User: The target is a DUF1858 domain-containing protein, or possibly one domain of it: MTTAQITKDTKLREVLERWPETAEVLARFFGEGCFTCPGAMIETIEFAATMHSLPVEKLLEELNAAIKQPGQSE
The starting binder is a nanobody, numbered sequentially rather than by an antibody scheme: QVQLQESGGGLVQAGGSLRLSCAASGSDSPPFLWGWYRQAPGKQRELVAVIIINFELYADSVKGRFTISRDNAKNTVYLQMDSLRPEDTAVYYCNAWDLSDGVDEYWGQGTQVTVSS

Modelled complex:
Amino acid sequence: MTTAQITKDTKLREVLERWPETAEVLARFFGEGCFTCPGAMIETIEFAATMHSLPVEKLLEELNAAIKQPGQSE
Amino acid sequence: QVQLQESGGGLVQAGGSLRLSCAASGSDSPPFLWGWYRQAPGKQRELVAVIIINFELYADSVKGRFTISRDNAKNTVYLQMDSLRPEDTAVYYCNAWDLSDGVDEYWGQGTQVTVSS
């Protein structure tokens, strides 16, 4: 069974801590302002995306795609 | 209680280089994220570069010309600016996030960079 590592309930802080390369995806969806509002880091992806009227499912798809290429065998 | 202090700004001719520094005081922990932003008169502040742990992200307008780096032992971030253009003229601000006790964001007071033709 393959389970997505980033889900709607994952907090943005965890995403950036574990996979800093996702910063590029987050900037595309949220705009450059996402790096000037650290309070969002304690929010889930679903909450943050909803507050910005962003498509949660598309955001999750792109975040999980960005982390599929670590240096490890998967 | 964390304070950020930028330095290294000044007047430079187009095509020249400057290196900005931003040192953090009042904390023993390296910031999670460092950023450089700039604001020209009458414009909104815009992102220049961010370094998150070891990942670097640049605005398209500065890619290939600017380099962000960090020295955790000195609690300092740098912005090396090469091939400067008059449109790079702005006040440059450093920004840092500290996640050790929740989420804290800090801003410096800014340093002026002026690029003359």
Where does it sit?

Model: On a mostly helical surface, where target L16, P20, A23, F35, P38 and M41 offer nonpolar contact among charged R13, E17, E21, E24 and E32. All structures and outcomes here are computed predictions, not assay results.

User: What do V50W, V103W and E105W do to the binder?

Model: V50 in CDR2 touches target F35. In CDR3, V103 meets target P38 and M41, and E105 meets T36 and P38. The mutant is predicted to be deleterious. Its placement is uncertain, perhaps because three tryptophans crowd the interface.

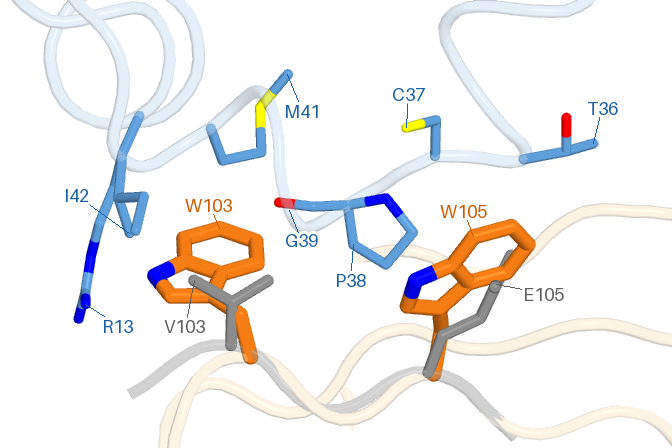
V103W and E105W on the starting pose near target T36, P38 and M41, with old side chains gray, new ones orange and target residues blue. Only one of the repeated predictions is pictured each time, with dashes for its possible hydrogen bonds; the text goes by what most predictions agree on, which may be fewer bonds.

User: What about F55Y, D104Y and E105A?

Model: F55 in CDR2 rests on target P20 and E21, D104 has no steady partner, and E105 touches T36 and P38. Computed binding goes up, making this the working design. Y55 keeps the ring contacts and adds a hydrogen bond to target E24, Y104 grazes P38, and A105 retains P38. The new bond may help, as may shedding two acids near an acidic target.

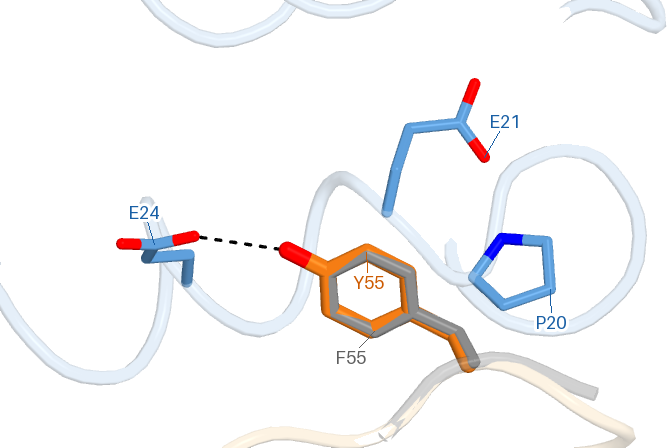
F55Y with target P20, E21 and E24.

User: And I53R alone?

Model: I53 in CDR2 lies against target E17 and P20. The substitution is predicted to be neutral and is not kept. Arginine retains P20 and trades packing on E17 for a hydrogen bond to its backbone, apparently an even exchange.

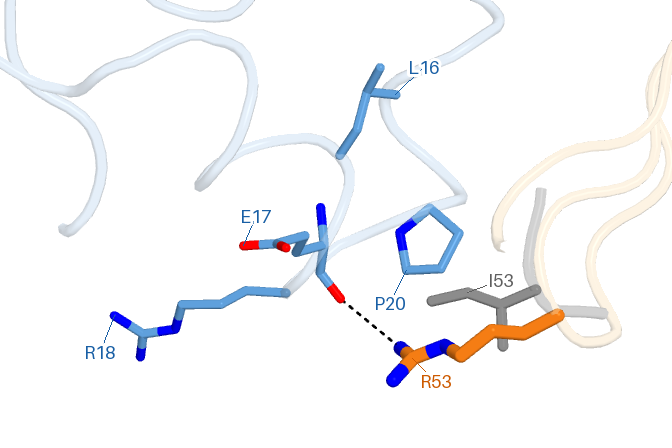
I53R with target E17 and P20.

User: Y55S with G102F?

Model: Y55 contacts target P20, E21 and E24, while G102 in CDR3 skims R13. Computed binding drops sharply, and no reliable pose emerges. Losing the ring could be responsible, as could replacing a flexible glycine with something bulky.

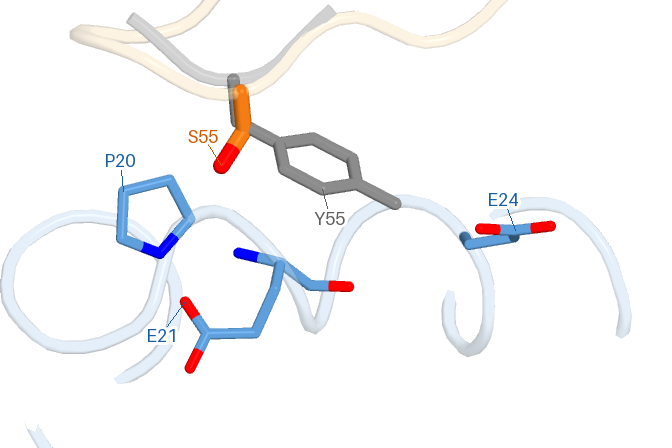
Y55S on the working design's pose, near target P20, E21 and E24.

User: How does I53R fare alongside W97L?

Model: I53 touches target E17 and P20. W97 in CDR3 covers F35, C37, P38 and M41 and hydrogen-bonds to the F35 backbone. The pair is predicted to be beneficial and joins the working design. R53 keeps P20, and L97 keeps P38 and M41. Binder Y55 gains target A23 and binder N95 gains T36, although hydrogen bonds to F35 and E24 disappear. Since I53R alone is neutral, W97L probably drives the gain, perhaps by letting the surfaces settle together.

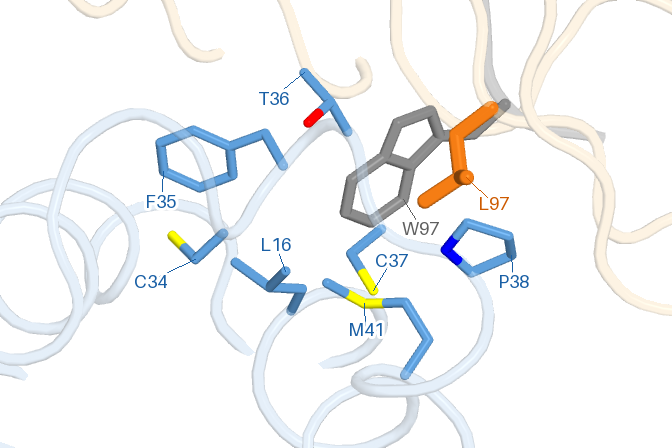
W97L with target F35, C37, P38 and M41.

User: V50Y, R53Q and L99Q?

Model: V50 touches target F35, R53 touches P20, and L99 in CDR3 touches R13. The prediction is strongly deleterious, with no dependable pose. Crowding at 50 or lost nonpolar packing at 99 might explain it.

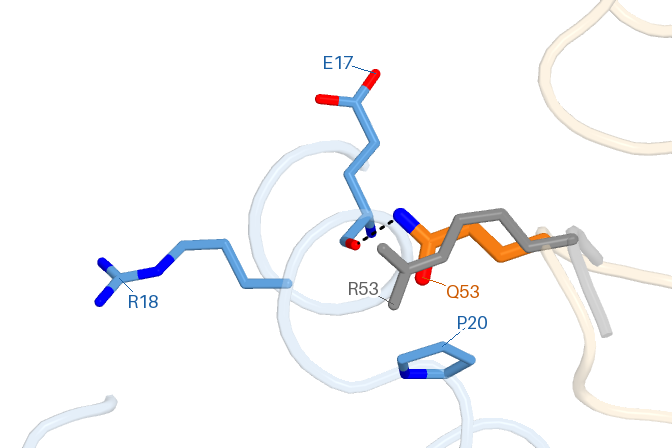
R53Q with target E17, R18 and P20.

User: I52Y, L57I and N95R?

Model: In CDR2, I52 meets target P20, and L57 spans A23, E24 and F35. N95 in CDR3 meets T36. Computed binding falls steeply, and the binder cannot be placed with confidence. Two larger side chains and a shifted branch point may spoil the fit.

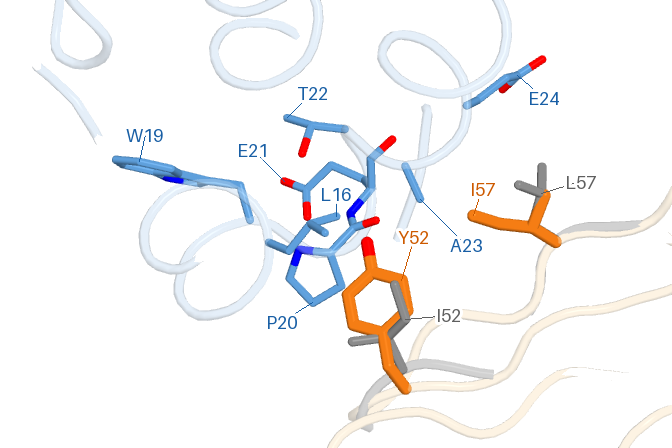
I52Y and L57I on the working design's pose, near target P20, A23 and E24.

User: V50A, N95S and L97I?

Model: V50 contacts target F35, N95 contacts T36, and L97 contacts P38 and M41. Together these are predicted to be deleterious. A50 and S95 lose steady contact, I97 shifts to F35, and binder E46 nears the like-charged target E32. Lost packing and repulsion plausibly outweigh a restored bond from binder Y55 to target E24.

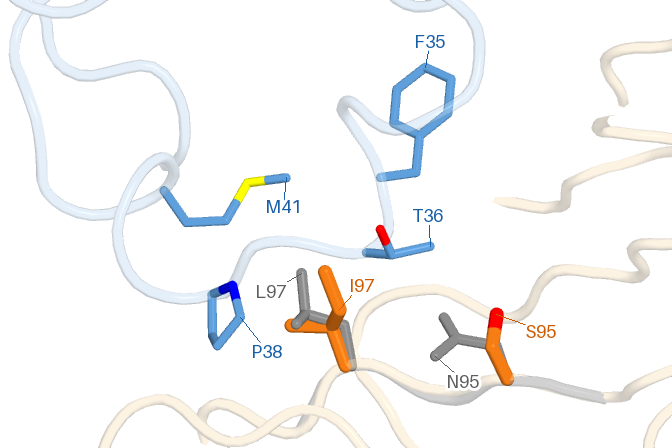
L97I and N95S with target F35, T36, P38 and M41.

User: L57G by itself?

Model: L57 bridges target A23, E24 and F35. Computed binding goes far down, leaving no trustworthy pose. This single substitution suggests the leucine is an anchor, though glycine may also loosen the backbone.

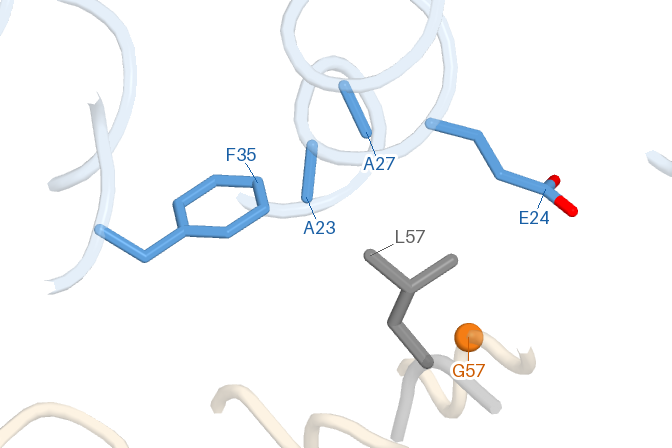
L57G with target A23, E24, A27 and F35.

User: And V103A?

Model: V103 now sits against target P38 and I42. Alanine is predicted to be beneficial and enters the working design. It touches only P38. Binder F32, I52 and L97 gain target R13, L16 and F35 respectively, while binder N95 loses T36 and L97 loses M41. A smaller side chain seems to let the binder reseat.

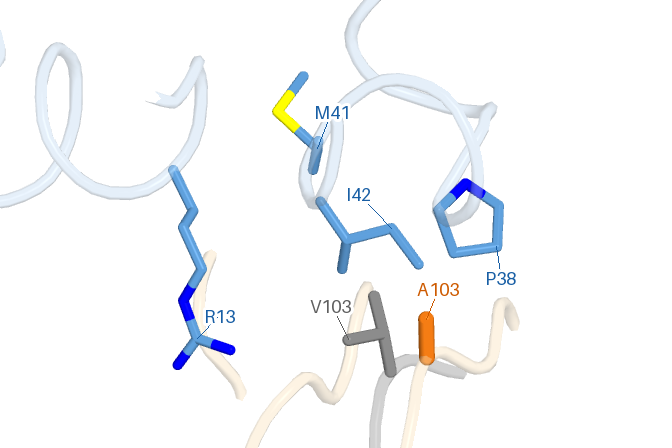
V103A with target P38, M41 and I42.

User: D98W, S100D and G102D?

Model: None of these CDR3 residues holds a steady target contact. Computed binding rises, and all three are carried forward. D100 forms a backbone-mediated hydrogen bond with target R13, D102 brushes R13 and I42, and W98 has no regular partner. The contacts gained and lost with V103A revert, and binder L99 picks up target E17. Acids near R13 may help, but no substitution is isolated.

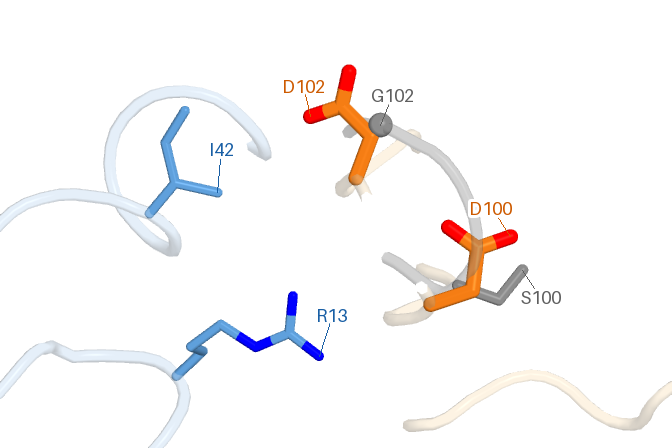
S100D and G102D with target R13 and I42.

User: R53K, Y55N and L97Q?

Model: R53 touches target P20 and now bonds to the E17 backbone. Y55 covers P20, E21 and A23, and L97 covers P38 and M41. This mutant is predicted to be strongly deleterious. K53 preserves arginine's contacts, but N55 keeps only P20, and Q97 swaps its packing for a hydrogen bond to the F35 backbone. Lost nonpolar surface is the likely cost.

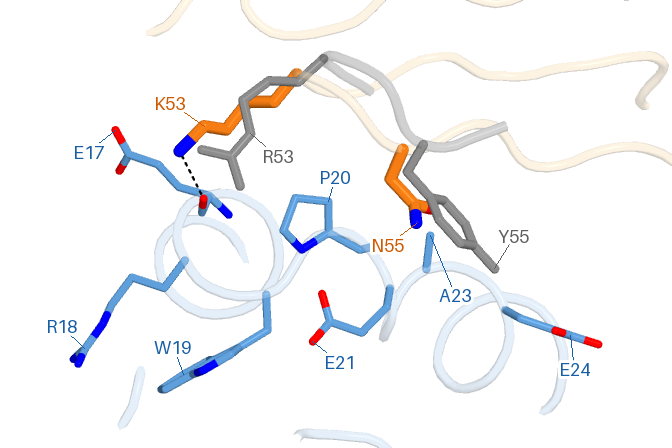
Y55N and R53K with target E17, P20, E21 and A23.

User: Y55W, A103F and Y104V?

Model: Y55 lies on target P20, E21 and A23, A103 touches P38, and Y104 grazes it. Computed binding goes down substantially. W55 loses A23, F103 adds I42, and V104 still grazes P38. Binder N95 loses target T36, and binder D100 loses its R13 bond. Bulk at 103 may displace CDR3, consistent with the predicted benefit of alanine there.

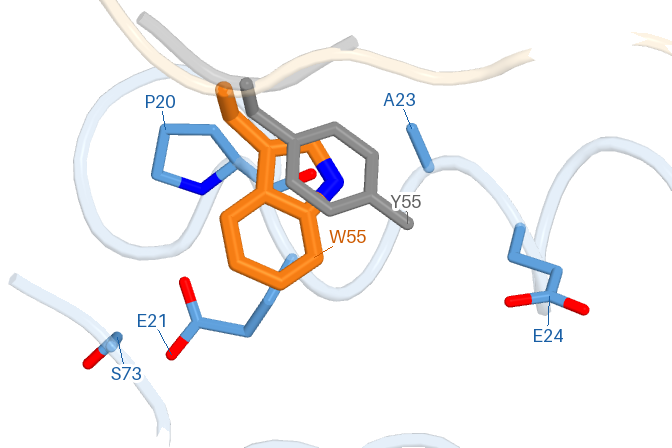
Y55W with target P20, E21, A23 and E24.

User: I52V, N54D and D100G?

Model: I52 touches target P20, N54 in CDR2 has no steady partner, and D100 bonds with R13. The combination is predicted to be deleterious. V52 and G100 keep those contacts and D54 gains none, while binder L99 loses target M41. Contacts explain little here, though removing an acid near R13 might matter.

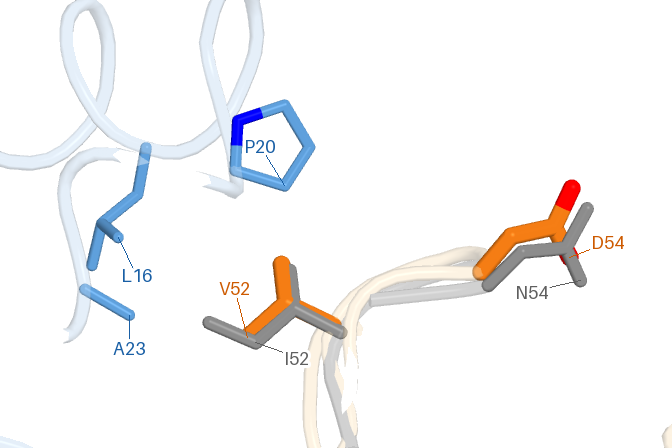
I52V and N54D with target L16, P20 and A23.

User: I52V with L99I?

Model: I52 meets target P20, and L99 reaches R13, E17 and M41. Computed binding declines. V52 keeps P20 and binder F32 gains target R13, but I99 loses E17. Both mutants containing I52V fare worse, hinting that the longer isoleucine fits better, though valine never appears alone.

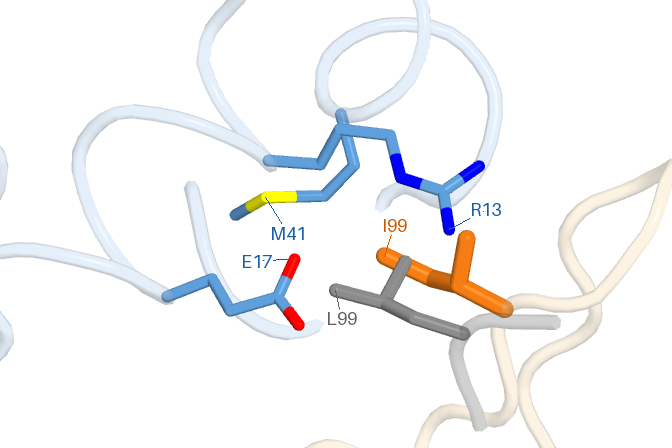
L99I with target R13, E17 and M41.

User: L57I, L97M and L99D?

Model: L57 contacts target A23, E24 and F35, L97 contacts P38 and M41, and L99 contacts R13, E17 and M41. The predicted effect is severely deleterious, and the pose is unresolved. Aspartate could repel E17, and isoleucine may fit poorly at 57, but their effects cannot be separated.

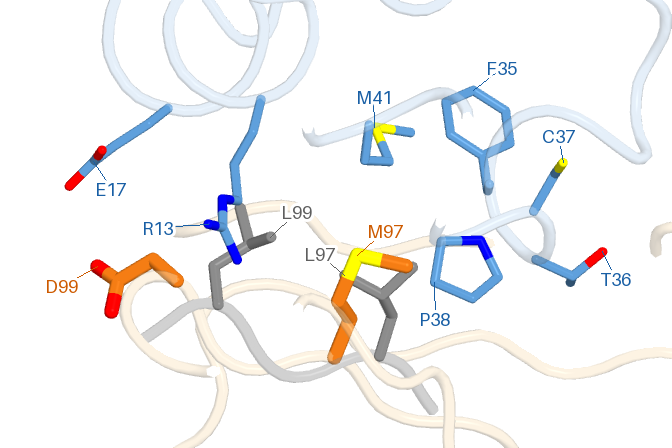
L97M and L99D with target R13, E17, P38 and M41.

User: Which design comes out best, and what does this target want?

Model: The best carries I53R, F55Y, W97L, D98W, S100D, G102D, V103A, D104Y and E105A: QVQLQESGGGLVQAGGSLRLSCAASGSDSPPFLWGWYRQAPGKQRELVAVIIRNYELYADSVKGRFTISRDNAKNTVYLQMDSLRPEDTAVYYCNALWLDDDAYAYWGQGTQVTVSS

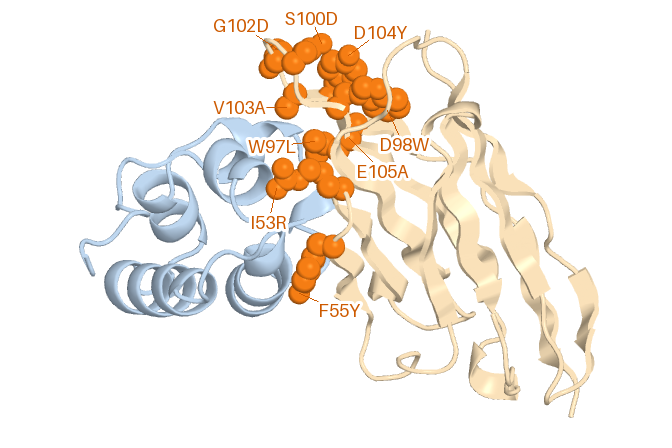
The final complex, target pale blue and binder pale orange, with side chains that differ from the start as orange spheres.

Its predicted binding is far better than the start's, with a confidently modelled interface. The predictions favor leucine at binder 57 against target A23 and F35, leucine at 97 on P38 and M41, and alanine at 103 beside P38. These have the most direct support.

Combined substitutions also point to binder V50 on target F35, I52 and Y55 on P20, L99 between R13, E17 and M41, a small residue at 105, and acids at 100 and 102 near R13. Position 53 accepts isoleucine or arginine. Throughout, binder F32 packs on target L16 and E17, L33 on F35, and framework Y37, L47 and W107 on T36 or E32.

The predictions disfavor stripping the side chain from 57 and, less certainly, bulk at 50 or 103 and polar replacements for the ring at 55 or the leucines at 97 and 99. Overall, they favor snug nonpolar packing over sheer size or extra hydrogen bonds.